# Fitting a helical minibinder to a GAF domain

The binding site on this GAF domain-containing protein poses a mixed chemical problem. Leucine, isoleucine and proline offer nonpolar surface to cover, but they lie among glutamates and an arginine, whose charges need water or a polar partner. A 67-residue minibinder has to accommodate both.

Target sequence: MSSQFESFDDVCASARETVGVRLFTASVIADEGSSMARIYTTHPEVYPIGGKKTLSGDTNPVWLEQVLIGQQPFLGADIEAVRAFFFDSGTIESLGCGAIVNVPVVSGGRTIGSMNFLAPEGSYDQSSVDAAVVVAGRSVQLLEAALAATS

Starting binder: LELFYMQIDVFKRLKRDEITLKEYKEEMERLKRENPESAKILKSFFDMLMKRGPEVARELEERRRRQ

Backbone model:
């Protein structure tokens, strides 16, 4: 078992060091499974804590099947991919980001949330995905606690 | 939240060819009857995924080809 981070600020510091992020957020499943709610953000004026996306209306079904249901990370390596998958691509671009990694956080075989790593276009490849998975694996207890607190 | 995860499990069994479409529909209806308040909230989500199945497969293949 990997040692668990004790705070989201520690998670973010590790994400910055090992993955590289301009924007970092974390979200948990909310509203009986119908939405995902943001519980950590490096940019609260643009992406405030408590912001929600509905799974049936605000979220790309390809992403849902791969990440949420299939429990596989997603890599959007360039602006074309970000625009194709994310309704908020304009906001992402306004922050200087053009690449994204999403990692599902899994507890007891169930996806309880996601960790989201964003950086300028061209910043990420498979080694970035692998590093993000390590960070996420050390964040399970924090997301479990956040999920319990928001329920 | 239990209904959400139970429906995911049933959806995954269908995608893995472990159950038929008929069995999938029967089980999803059973779960909704057993969890009526949660079912109102989750009403359209899995229907949306089922309708988008062929489109989703094509989009994933196109993305792989570009990477």
């Amino acid at each position: 078992m990997s040692s668990q981070f004790e705070s989201f600020d520690d998670v973010c510091a590790s994400a910055r060091e090992t993955v590289g992020v301009r924007l970092f957020t974390a979200s948990v499943i909310a509203d009986e499974g119908s939405s995902m709610a943001r519980i950590y953000t490096t940019h609260p004026e643009v992406y405030p804590i408590g912001g929600k996306k509905t799974l049936s209306g605000d979220t790309n079904p390809v992403w849902l099947e791969q990440v949420l249901i299939g429990q596989q990370p997603f890599l959007g390596a360039d602006i074309e991919a970000v625009r194709a998958f994310f309704f908020d691509s304009g906001t992402i671009e306004s922050l200087g980001c053009g690449a994204i990694v999403n990692v599902p956080v899994v507890s007891g075989g169930r996806t309880i949330g996601s960790m989201n790593f964003l950086a300028p276009e061209g910043s990420y490849d498979q080694s970035s995905v692998d590093a993000a998975v390590v960070v996420a694996g050390r964040s399970v207890q924090l997301l479990e606690a956040a999920l319990a607190a928001t329920s | 939240l239990e209904l959400f995860y139970m429906q995911i499990d049933v959806f995954k069994r269908l995608k893995r060819d472990e159950i038929t479409l008929k069995e999938y529909k029967e089980e999803m209806e059973r779960l909704k009857r057993e969890n009526p308040e949660s079912a109102k909230i989750l009403k359209s989500f899995f229907d949306m995924l089922m309708k988008r199945g062929p489109e989703v497969a094509r989009e994933l293949e196109e993305r792989r080809r570009r990477q």

All structures and binding effects described here are computed, not measured. Each variant is made from, and compared with, the best design so far, called the baseline. Edits always refer to the binder.

## K12Y/L49Y/L60V

K12Y/L49Y/L60V is predicted to weaken binding greatly. In the baseline, binder Lys12 rests on target Ile69, binder Leu60 meets target Val62, and binder Leu49 grazes target Pro61, Leu64 and Ile69. The variant has no reliable bound structure. Two bulky tyrosines might crowd the area around Ile69, but the edits cannot be judged separately.

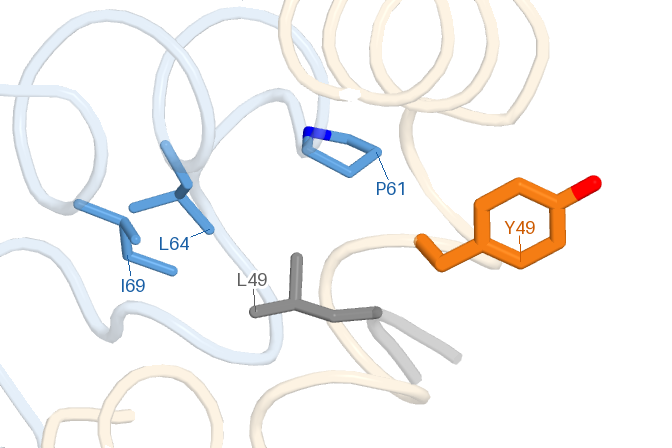
L49Y laid onto the baseline pose, with the old side chain gray, the new one orange and target Pro61, Leu64 and Ile69 blue. Each close-up shows one of several predicted models, with close polar atoms joined by dashes; the text follows the consensus of the predictions, so the two can differ.

## L49H

On its own, L49H weakens predicted binding. This helix 3 leucine makes only light contact, but the target residues it reaches are all nonpolar. Histidine's polar ring may suit them poorly, though the variant's placement is too uncertain to confirm that.

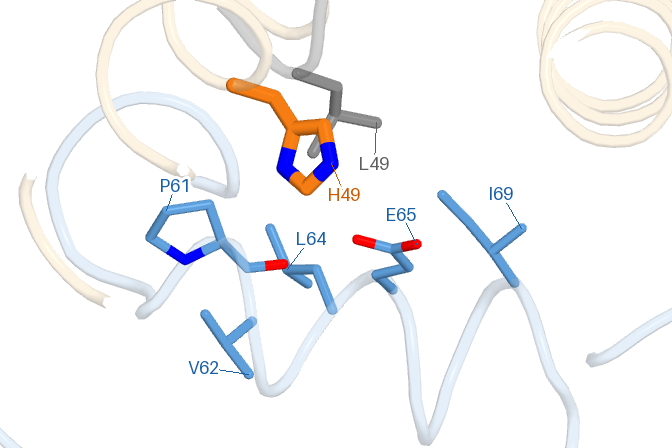
L49H beside target Pro61, Leu64 and Ile69.

## F11I/S44Q/E59P

With F11I/S44Q/E59P, predicted binding falls sharply. Binder Phe11 normally lies against target Glu65 and Ile69, while binder Ser44 brushes target Ser56 and binder Glu59 touches target Val62. No dependable complex emerges. Losing the aromatic ring could matter, as could putting proline, which lacks a backbone hydrogen bond donor, into helix 3.

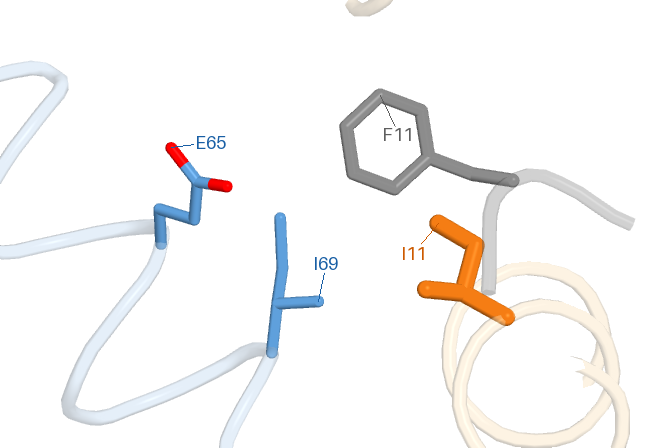
F11I beside target Glu65 and Ile69.

## I8T/L42Y/L60F

I8T/L42Y/L60F is expected to weaken binding. Binder Ile8 sits at the edge of target Ile69, binder Leu42 covers target Gly33 and Ser34, and binder Leu60 meets target Val62. Threonine offers less nonpolar surface, and the two rings need more room than leucines. Either could hurt, but the new contacts are unresolved.

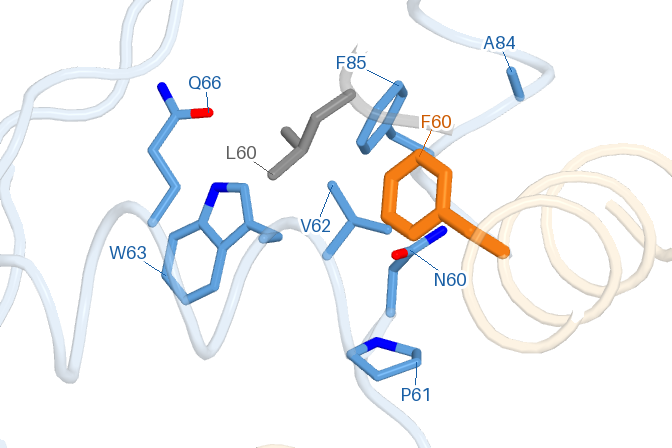
L60F laid onto the baseline pose near target Val62, Gln66 and Phe85.

## S44G

S44G is predicted to strengthen binding. The binder's serine, in helix 3, only skims target Ser56, and glycine makes no lasting target contact. The contacts do not explain the gain, and glycine usually makes a helix less stable. S44G joins the baseline.

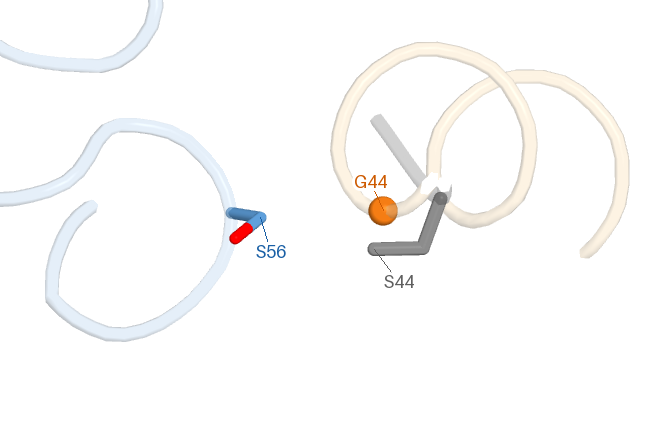
S44G beside target Ser56.

## F4T/Y5Q/R63F

F4T/Y5Q/R63F brings a large predicted loss of binding. Binder Phe4 nestles against target Ile29, Gly33 and Leu55. Binder Tyr5 lies along target Arg110 and Thr111, hydrogen bonding to the latter's backbone. Binder Arg63 contacts target Phe74 and Phe85 and hydrogen bonds to the backbone of target Leu75. The variant cannot be placed reliably, perhaps because all these patches change at once.

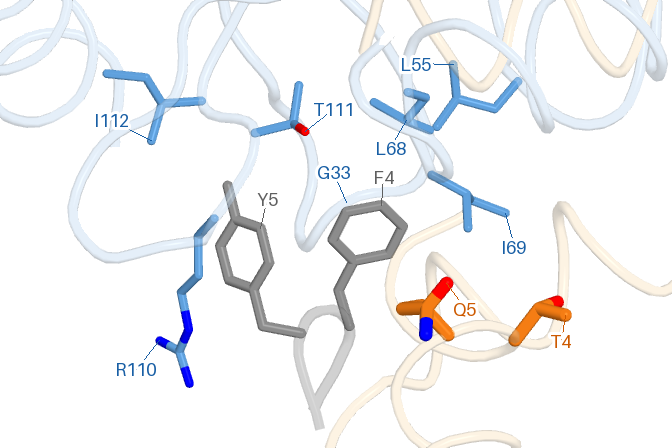
F4T/Y5Q laid onto the baseline pose near target Gly33, Leu55, Arg110 and Thr111.

## F4I/I8V/R52A

Modelled binding is much weaker for F4I/I8V/R52A. All three binder side chains shrink: Phe4 loses its ring, Ile8 shortens beside target Ile69, and Arg52 gives up the long chain that reaches target Pro61. Less buried surface is a plausible cause, although there is no trustworthy structure to check.

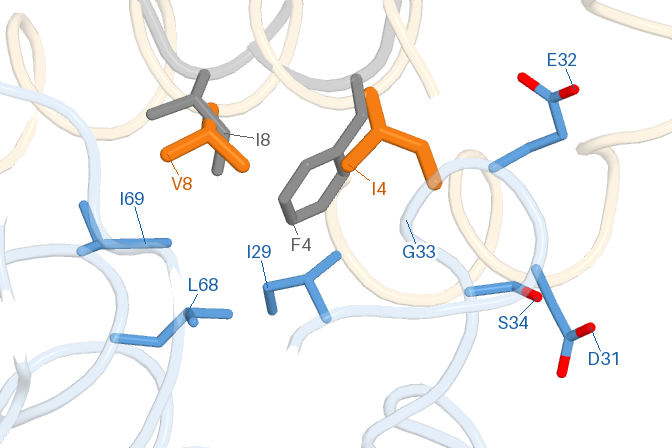
F4I/I8V laid onto the baseline pose near target Ile29, Gly33 and Ile69.

## Y5T

Y5T alone is predicted to weaken binding severely. The resulting geometry is uncertain, but threonine is probably too short to reproduce either tyrosine's packing against target Arg110 or its hydrogen bond to the target Thr111 backbone. Simply keeping a hydroxyl appears insufficient.

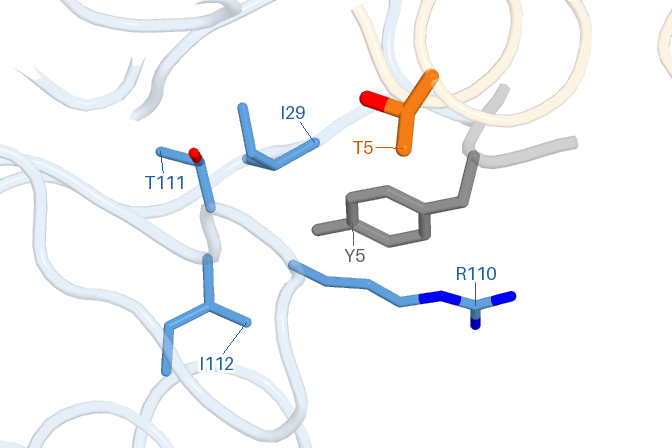
Y5T laid onto the baseline pose near target Arg110 and Thr111.

## F45M

F45M strengthens predicted binding. In helix 3, binder Phe45 touches target Leu55, Ser56 and Leu64, whereas methionine keeps only Leu64. Binder Leu60 also loses contact with target Gln66, and binder Arg63 with target Phe85. A flexible side chain may settle more easily here, but the contacts alone do not account for the improvement. The baseline now carries S44G/F45M.

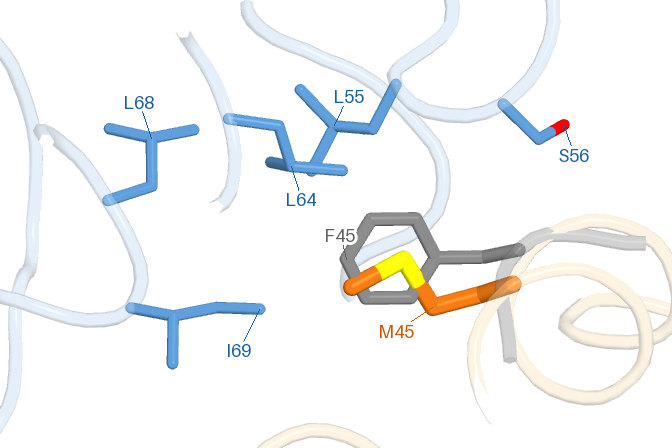
F45M among target Leu55, Ser56 and Leu64.

## K15L

K15L is predicted to weaken binding. Binder Lys15, in helix 1, forms a salt bridge with target Glu65, which leucine hardly reaches. Losing that charge pair is the likely cost, with little nonpolar contact gained in return.

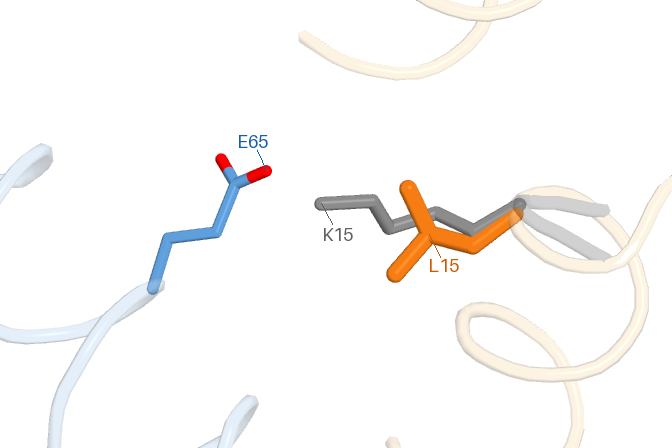
K15L beside target Glu65.

## F4L/M48Q/L49Y

For F4L/M48Q/L49Y, the prediction is far weaker binding. The edits remove the binder's ring from target Ile29 and Leu55, put a polar amide where binder Met48 meets target Leu64, and enlarge binder Leu49 near target Ile69. Each could disturb nonpolar packing, but no clear binding mode emerges to distinguish them.

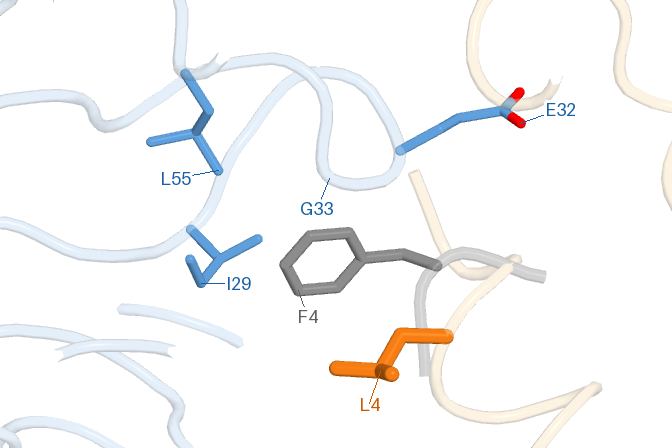
F4L laid onto the baseline pose near target Ile29, Gly33 and Leu55.

## L1W/Y5Q/K12T

L1W/Y5Q/K12T greatly weakens computed binding. In the baseline, binder Leu1 leans on target Glu32, and binder Lys12 both touches target Ile69 and hydrogen bonds to its backbone. The new contacts are unknown. Given Y5T, losing the binder's Tyr5 might be enough, though the other edits may contribute.

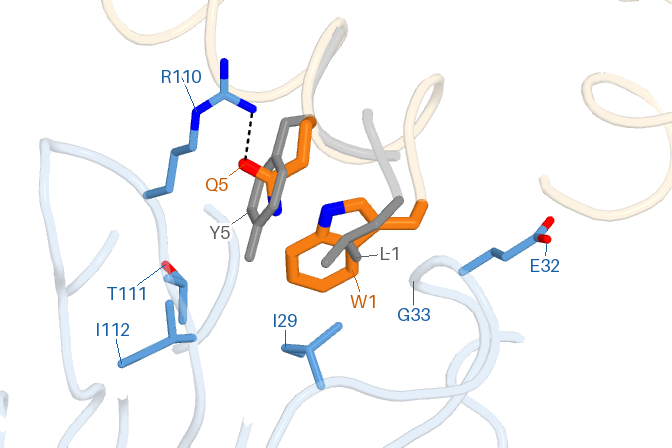
L1W/Y5Q near target Glu32, Arg110 and Thr111.

## L1H

The single edit L1H is expected to weaken binding sharply. Binder Leu1 sits just before helix 1, against target Glu32, and with histidine there the binder has no convincing placement. Leucine's aliphatic shape may suit this target loop better than a flat, polar ring does.

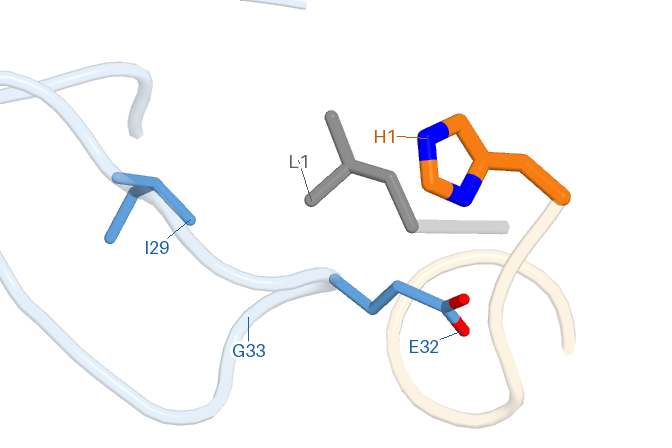
L1H laid onto the baseline pose near target Ile29, Glu32 and Gly33.

## F4Y

F4Y produces a steep drop in predicted binding. It adds just a hydroxyl to the ring that meets target Ile29, Gly33 and Leu55, yet the complex becomes uncertain. That patch may lack the room or the hydrogen bond partner that a buried hydroxyl needs.

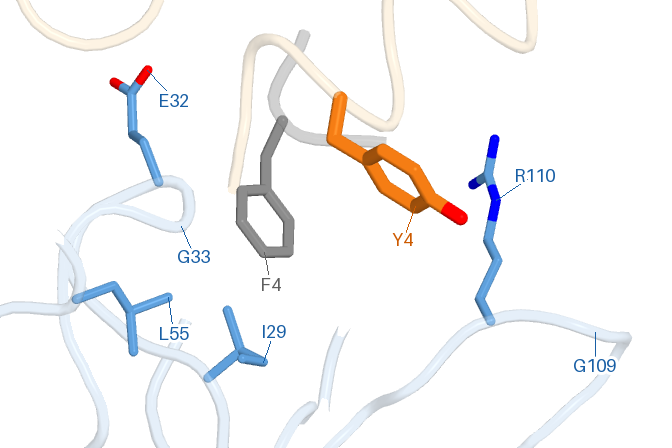
F4Y laid onto the baseline pose near target Ile29, Gly33 and Leu55.

## N35H/M45F/L60N

Together, N35H/M45F/L60N are predicted to strengthen binding. Restored binder Phe45 touches target Leu64 and Ile69, where methionine reaches only Leu64. Binder positions 35 and 60 make no persistent target contact before or after. The added packing may help, but F45M alone was favorable earlier, so phenylalanine cannot simply take the credit. All three edits enter the baseline alongside S44G.

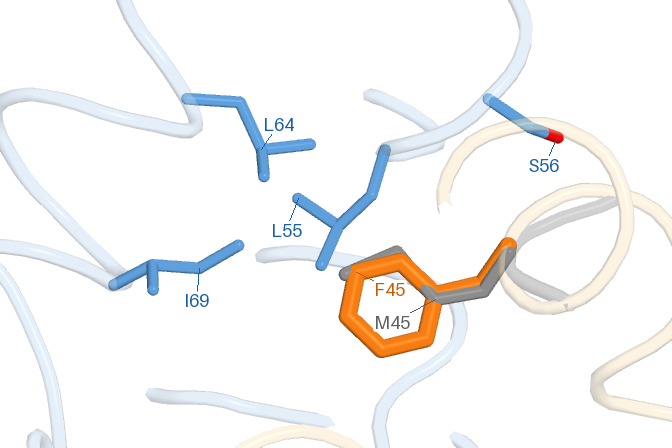
M45F beside target Leu64 and Ile69.

## E2D/Y5W/F45M

Predicted binding weakens with E2D/Y5W/F45M. Shortening binder Glu2 removes its salt bridge to target Arg110, although binder Asp9 gains one. Binder Trp5 still covers target Arg110 and Thr111 but lacks tyrosine's backbone hydrogen bond. Binder Met45 keeps target Leu64 and trades Ile69 for Leu55, while binder Lys12 loses its hydrogen bond to target Ile69. The lost polar contacts plausibly outweigh the gains.

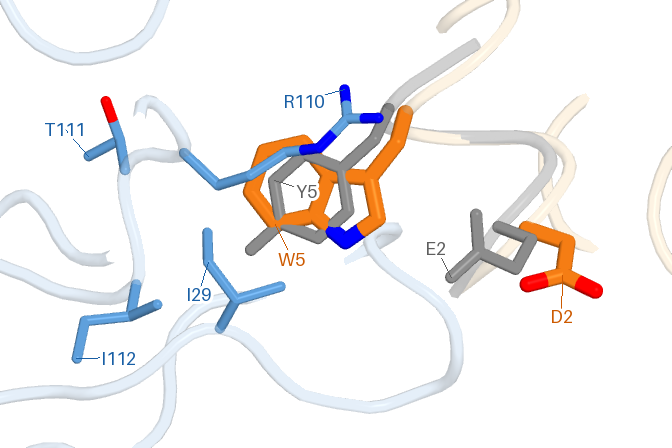
E2D/Y5W near target Arg110 and Thr111.

## F4P/I41K/F45S

F4P/I41K/F45S is predicted to weaken binding drastically. It strips the rings from two nonpolar contacts, puts proline in helix 1 and replaces binder Ile41, which rests on target Glu32. Lysine could in principle pair with that glutamate, but no credible bound arrangement supports the idea.

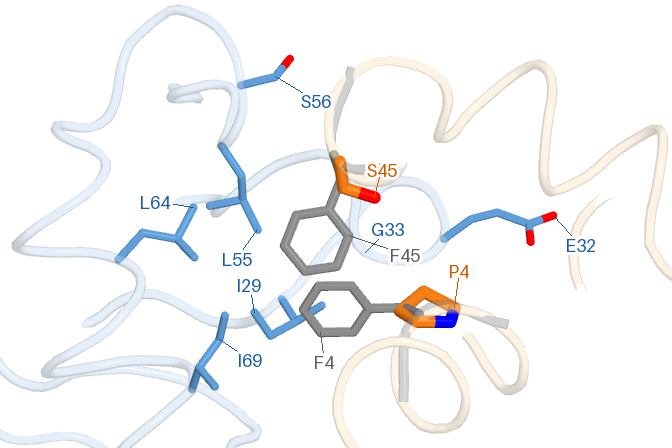
F4P/F45S laid onto the baseline pose near target Ile29, Leu55, Leu64 and Ile69.

## E2D/F4N/Y5W

E2D/F4N/Y5W leaves modelled binding much weaker, with the interface undetermined. The same E2D/Y5W pair costs less when accompanied by F45M. That suggests a small, polar asparagine is a poor substitute for binder Phe4 against target Ile29 and Leu55, although the comparison does not isolate it.

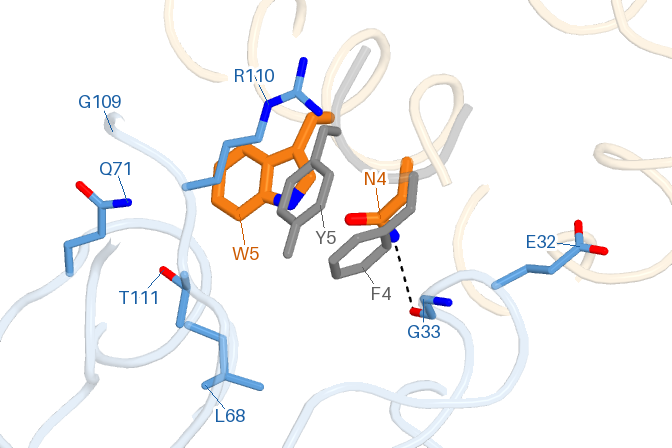
F4N/Y5W near target Gly33, Arg110 and Thr111.

## L42N/F45Q/M48H

L42N/F45Q/M48H is computed to weaken binding greatly. Binder Asn42 exchanges leucine's packing on target Gly33 and Ser34 for a hydrogen bond to the target Glu32 backbone. Binder Gln45 loses hold of target Leu64 and Ile69. Binder His48 keeps target Pro61 but drops methionine's contacts with Ser56 and Leu64. The new hydrogen bond apparently cannot repay so much lost packing along helix 3.

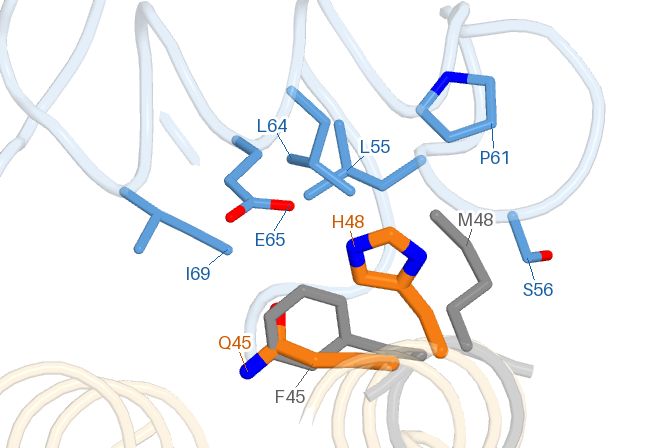
F45Q/M48H near target Ser56, Pro61, Leu64 and Ile69.

## What this target wants from a binder

The best design overall carries N35H/S44G/L60N and is predicted to bind far more strongly than the start, with a confidently modelled interface.

Final binder: LELFYMQIDVFKRLKRDEITLKEYKEEMERLKREHPESAKILKGFFDMLMKRGPEVARENEERRRRQ

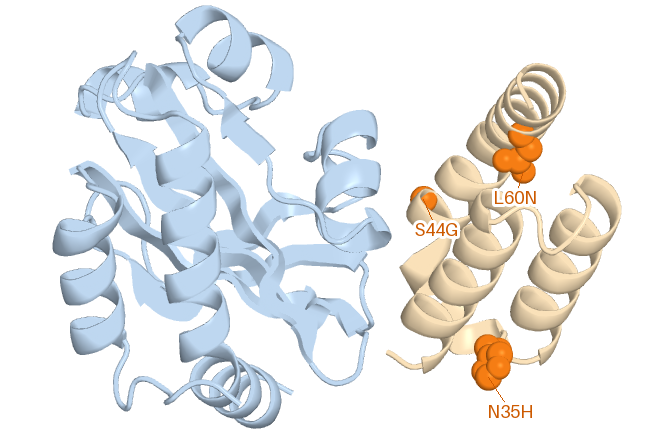
The final complex, with the target pale blue, the binder pale orange and side chains that differ from the start as orange spheres.

At the binder's N-terminus, the predictions favor aliphatic Leu1 against target Glu32, the plain ring of Phe4 against target Ile29, Gly33 and Leu55, and Tyr5 for both packing and a hydrogen bond at target Thr111. They also favor a positive charge at binder position 15, facing target Glu65. Single edits support each choice. Evidence for binder Glu2 pairing with target Arg110, and for binder Ile8, Phe11 and Lys12 around target Ile69, comes only from contacts and combined edits.

Along binder helix 3, the predictions favor nonpolar side chains: Ile41 and Leu42 against the target loop from Glu32 to Ser34, then phenylalanine or methionine at 45, Met48 and Leu49 near target Leu64. Binder Gly44 is favored too, and His35 and Asn60 as part of a combination, for reasons the contacts do not reveal.

The predictions argue against shrinking the helix 1 aromatics, adding a hydroxyl to binder Phe4, breaking the binder's Lys15 salt bridge, or making the packing face of helix 3 polar.